User: The target is biotin carboxylase from Gammaproteobacteria.

Target sequence: MFDKLLIANRGAIACRILRTLRTLDVKGVAVYSEADIASLHIQQADEAYSLGDGPAAQTYLVVDKILDAARESGAKAIHPGYGFLSENAAFAEACEAAGIAFVGPTPEQLRVFGLKHTARALARQHGVPLLEGTELLENLDAALAAGERVAIR

Starting minibinder: SAREYYEVIKRYKDDPALLRLHLESYGDEYLEQMEKAKEELKDDEEFKEVYKAFLKAYEEYKQ

Reply: All structures and changes in binding described here are predictions, not measurements.

User: What happens with binder mutations Leu21 to Val and Glu24 to Leu?

Reply: Predicted affinity is far lower, so the start remains the working design. In its second helix, Leu21 nestles among target Phe2, Leu21, His79 and neighbors, while Glu24 forms a salt bridge with target Arg16. The variant cannot be placed reliably, but shortening one side chain and neutralizing the other could each contribute.

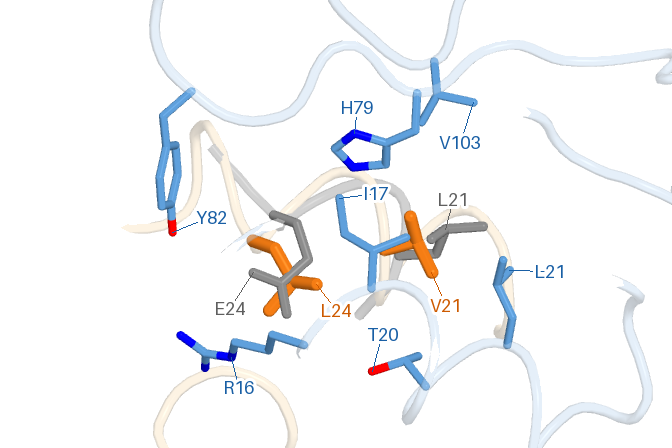
Leu21 to Val and Glu24 to Leu near target Arg16, Leu21 and His79, with old side chains gray, new ones orange and target residues blue. In every panel, a dashed line is a polar contact in that particular model; only those that persist from model to model count as bonds in the text.

User: And Tyr5 to Ala, Arg20 to Phe, Leu21 to Glu and Glu32 to Pro?

Reply: This scores far below the working design, with no dependable pose. Tyr5 originally touches target Gln109, and Glu32 pairs with target Lys116. A charge in Leu21's greasy pocket and a proline within a helix are both plausible liabilities.

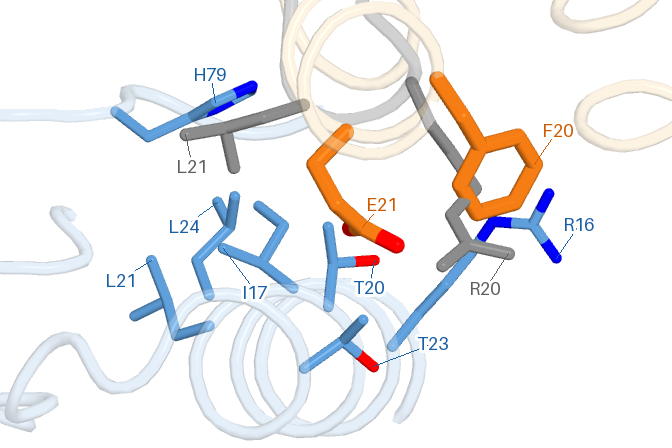
Leu21 to Glu and Arg20 to Phe, overlaid on the earlier pose near target Thr20, Leu21 and His79.

User: What about Glu4 to Ala with Ser25 to Lys?

Reply: The pair is predicted to impair binding severely, and its placement is uncertain. Glu4 only grazes the target, but Ser25 hydrogen-bonds to the backbone of target Gly81 and Tyr82, where lysine may be too long.

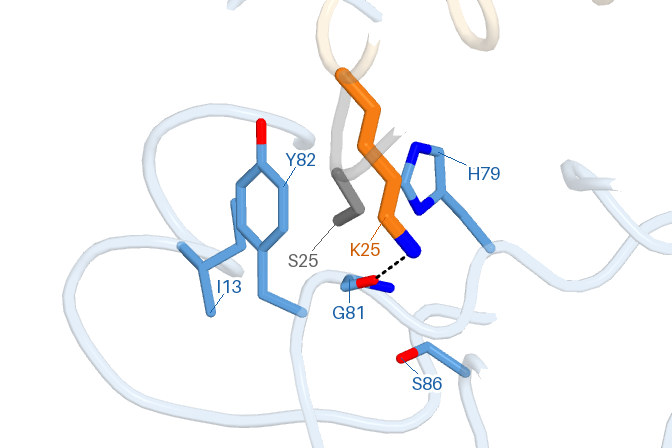
Ser25 to Lys beside target Gly81 and Tyr82.

User: How do Ser1 to Met and His22 to Leu fare?

Reply: They are predicted to improve binding greatly, and both enter the working design. Ser1 merely brushes target Gln109, whereas Met1 lies against target Phe113 and Lys116 and makes a backbone hydrogen bond with Gly133. Position 22 trades target Val103 for Gly104. The pose shifts, and binder Val8 reaches target Phe113. Added nonpolar contact probably helps, though the credit cannot be divided.

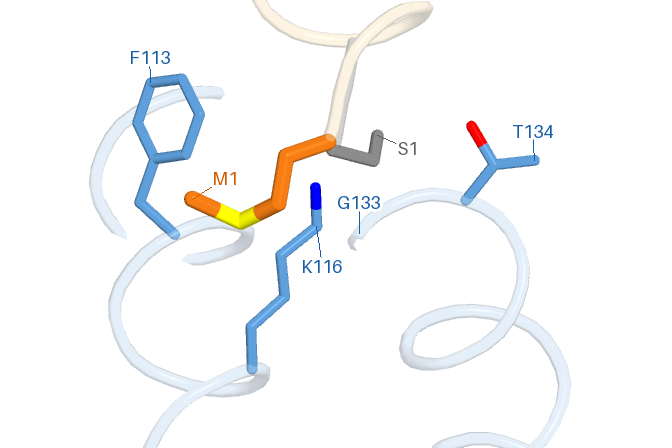
Ser1 to Met near target Phe113, Lys116 and Gly133, with the old binder overlaid on the new pose.

User: What of Arg3 to Met, Glu4 to Arg, Arg11 to Glu and Arg20 to Tyr?

Reply: This variant is predicted to bind far more weakly. In the first helix, Glu4's salt bridge to target Lys116 gives way to Arg4 resting on target Val112, and position 11 loses its hydrogen bond to target Gly104. Position 3 stays clear, and Tyr20 still touches target Thr20. The charge reversals are the likeliest causes.

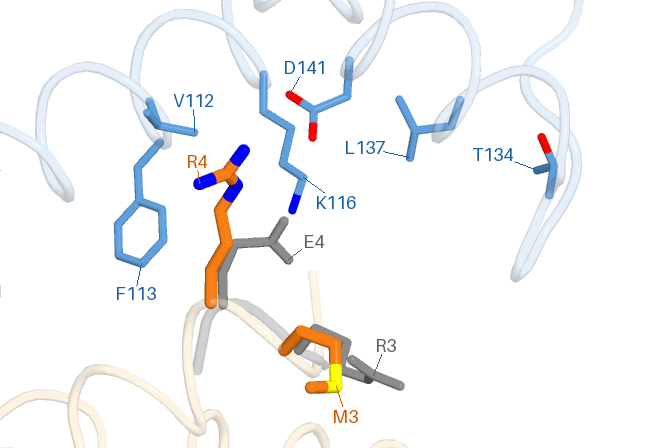
Glu4 to Arg and Arg3 to Met near target Val112, Phe113 and Lys116.

User: And Tyr12 to Phe with Tyr26 to Lys?

Reply: Predicted affinity is higher, and both are kept. Lys26 still touches target Tyr82 and replaces hydrogen bonds to Ser86 and Glu87 with a salt bridge to Glu87. Phe12 gives up a hydrogen bond to target Gly104, while binder Leu22 gains contact with target Val103. The new charge pair may explain the gain.

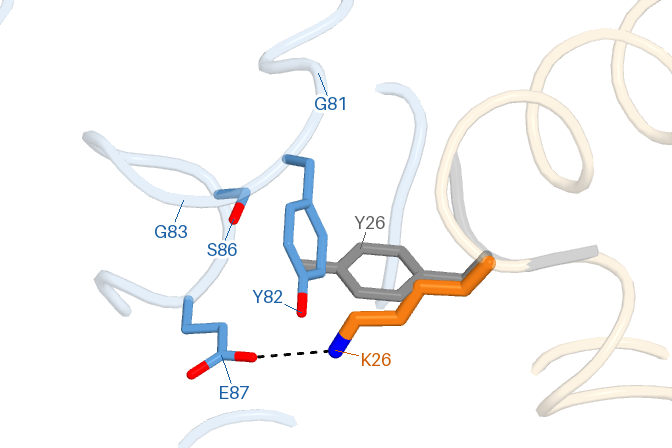
Tyr26 to Lys beside target Tyr82, Ser86 and Glu87.

User: What do Leu22 to Ser and Glu24 to Lys do?

Reply: The variant scores far below the working design and has no trustworthy pose. Serine offers little to replace Leu22's packing on target Val103 and Gly104, and lysine would presumably repel Glu24's partner, target Arg16.

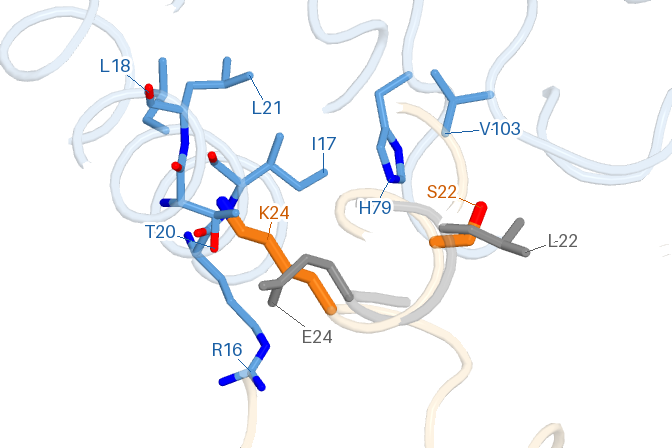
Glu24 to Lys and Leu22 to Ser, overlaid on the earlier pose near target Arg16 and Val103.

User: How about Glu4 to Lys and Leu18 to Asn?

Reply: Binding is predicted to be much weaker, in a different pose. Lys4 loses Glu4's contacts with target Phe113 and Lys116. Position 18 leaves target Phe2 and hydrogen-bonds to Thr20 instead, suggesting that a polar residue suits the aromatic patch poorly.

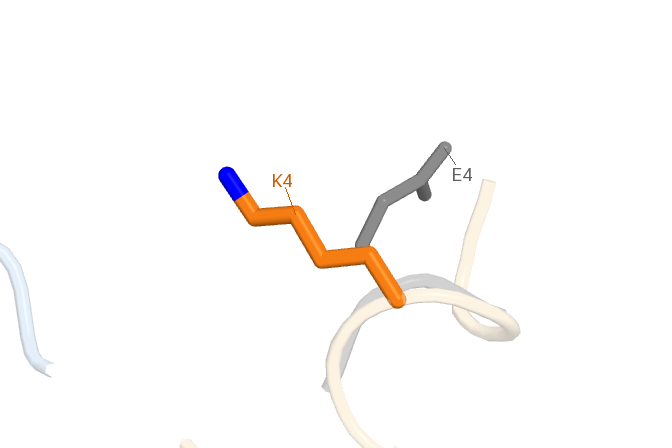
Glu4 to Lys, with the old binder overlaid on the new pose and no target residue close enough to draw.

User: What about Arg11 to Asn, Ala17 to Lys, Leu18 to Met and Ser25 to Thr?

Reply: Together they are predicted to improve binding, and all join the working design. Asn11 keeps only the hydrogen bond to target Gln109, and Lys17 adds one to the backbone of target Leu24. Met18 spans target Phe2 and Val103, while Thr25 reaches target Ile13 as well as Gly81 and Tyr82. Fuller packing may contribute, but no mutation is isolated.

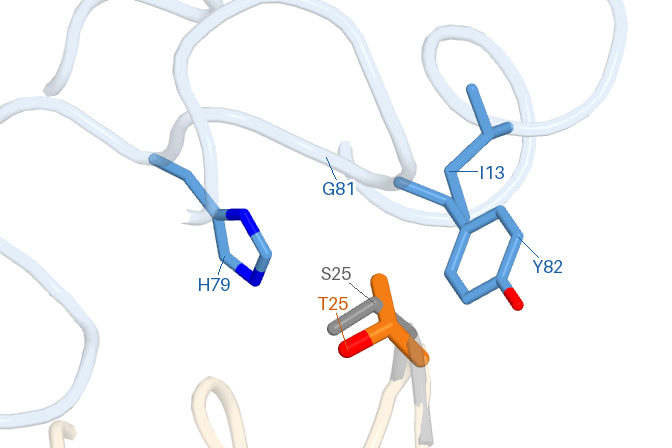
Ser25 to Thr among target Ile13, Gly81 and Tyr82.

User: And Arg20 to Ser with Lys36 to Phe?

Reply: Predicted affinity drops sharply. Arg20 hydrogen-bonds to target Thr20 and lies along Leu24, and serine seems too short for either job. Phe36 offers only a glancing touch on target Thr134.

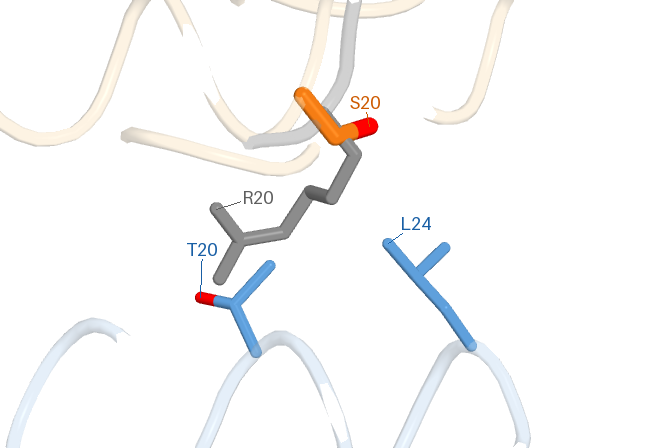
Arg20 to Ser beside target Thr20 and Leu24.

User: What follows from Glu7 to Met, Asn11 to Arg, Thr25 to Pro and Lys36 to Ile?

Reply: This scores below the working design. Pro25 loses contact with target Gly81 and may strain the helix. Arg11 exchanges target Gln109 for Gly104 and Thr106, while binder Phe12 slips off Gly104. Positions 7 and 36 make little or no contact either way.

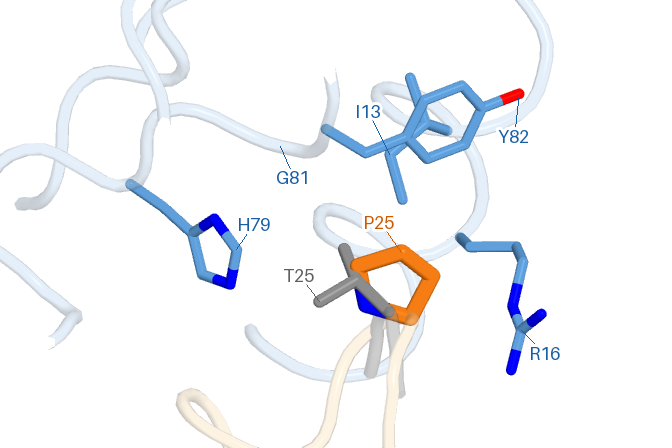
Thr25 to Pro near target Ile13, Gly81 and Tyr82.

User: How do Met18 to Ile and Glu24 to Tyr compare?

Reply: They are predicted to impair binding greatly. Tyr24 touches target Ile17 and His79 but forfeits the salt bridge to Arg16 and the hydrogen bond to Thr20. Ile18 keeps target Phe2 but loses Val103, and binder Met1 also loses its packing. Aromatic bulk appears a poor substitute for the charge pair.

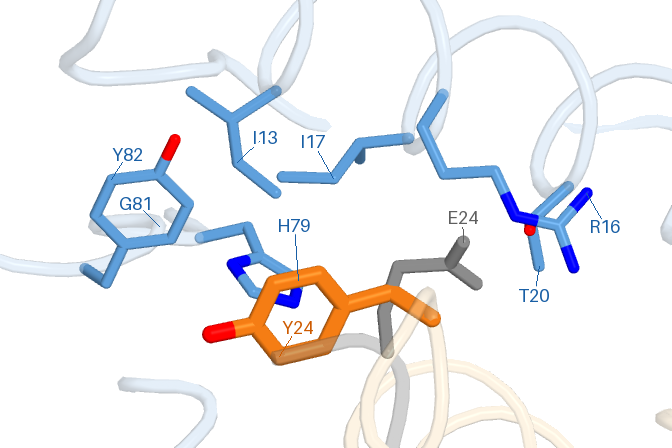
Glu24 to Tyr near target Arg16, Ile17 and His79.

User: And Asn11 to His with Leu21 to Ile?

Reply: The variant is predicted to bind much more weakly. His11 rests on target Thr106 instead of hydrogen-bonding to Gln109. Ile21 retains leucine's contacts and adds target Leu5, so the contacts hardly explain a drop this large. The pocket may prefer leucine's shape.

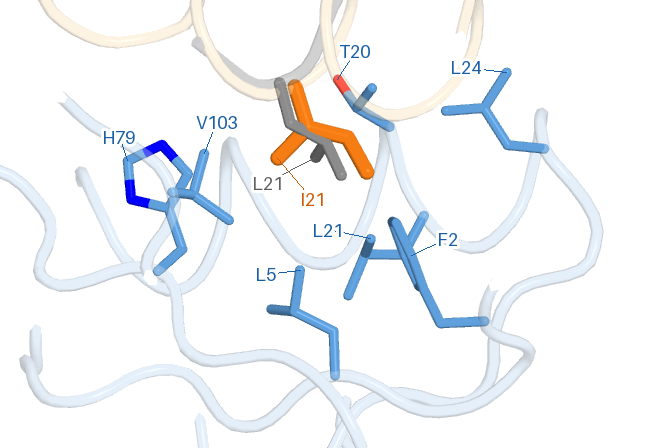
Leu21 to Ile among target Phe2, Leu5, Leu21 and His79.

User: What about Phe12 to Tyr and Lys26 to Leu?

Reply: Predicted affinity is lower. Tyr12 hydrogen-bonds to the backbone of target Phe102 and Gly104, but Leu26 has no lasting contact and binder Met1 loses its packing. Removing the salt bridge to target Glu87 probably contributes.

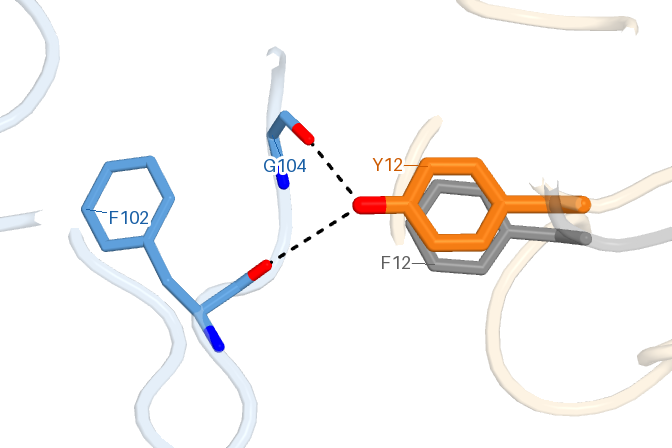
Phe12 to Tyr beside target Phe102 and Gly104.

User: And Met1 to Phe with Lys36 to His?

Reply: The pair scores below the working design. Phe1 touches target Phe113 and Lys116 just as methionine does, and position 36 stays off the target, so the contacts leave this unexplained.

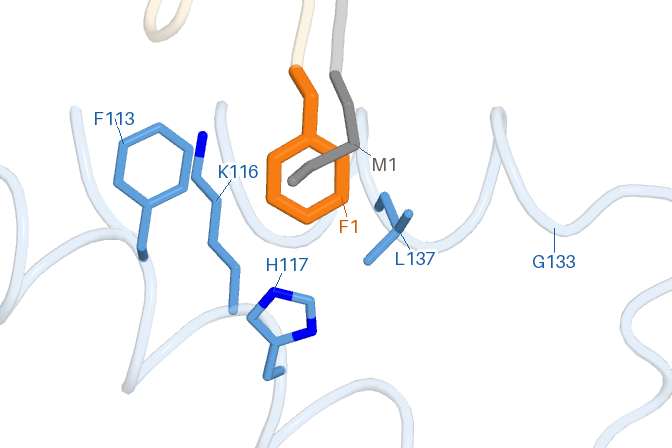
Met1 to Phe near target Phe113 and Lys116.

User: What happens with Asn11 to Arg and Phe12 to Tyr?

Reply: Binding is predicted to weaken. Arg11 swaps the hydrogen bond to target Gln109 for a salt bridge with Glu96, and Tyr12 hydrogen-bonds to target Gly104. However, binder Glu4, Val8 and Lys17 each lose an interaction, which may outweigh those gains.

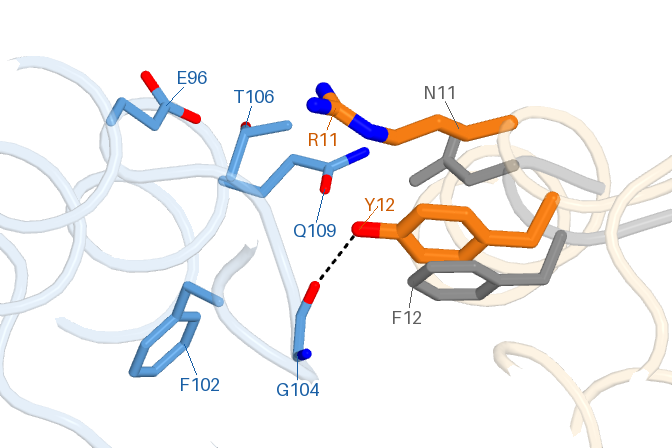
Asn11 to Arg and Phe12 to Tyr near target Glu96, Gly104 and Gln109.

User: Which design is best overall, and what does this target want?

Reply: The working design carrying Met1, Asn11, Phe12, Lys17, Met18, Leu22, Thr25 and Lys26 scores far above the start, with a confidently predicted interface.

Its sequence is: MAREYYEVIKNFKDDPKMLRLLLETKGDEYLEQMEKAKEELKDDEEFKEVYKAFLKAYEEYKQ

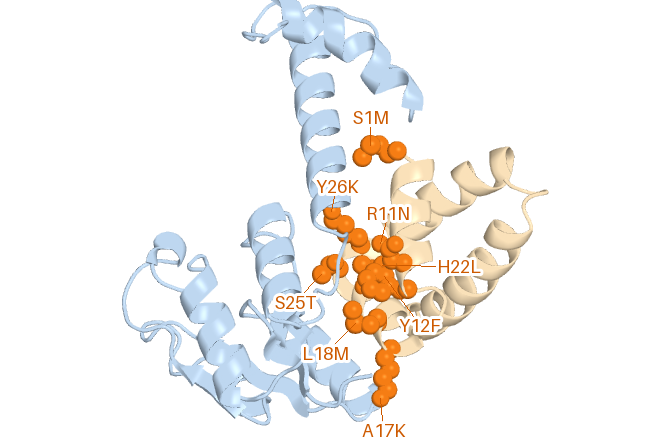
The whole final complex, with the target pale blue, the binder pale orange and side chains that differ from the start as orange spheres.

Mutations always come in groups, so individual preferences are inferred. The predictions favor a nonpolar center on the binder's second helix: Leu21 in the pocket by target Phe2 and His79, Met18 across target Phe2 and Val103, Leu22 on target Gly104, and compact Thr25 by target Ile13 and Tyr82.

Around that center, they favor acidic Glu4 and Glu24 facing target Lys116 and Arg16, basic Lys26 facing target Glu87, and long Arg20 and Lys17 along target Leu24. At the binder's N-terminal end, Met1, Tyr5 and Val8 cover target Phe113, Asn11 hydrogen-bonds to target Gln109, and Phe12 rests on target Gly104.

They disfavor breaking those charge pairs, replacing Leu21 even with valine or isoleucine, making positions 18 or 22 small and polar, shortening Arg20, and putting lysine or proline at position 25.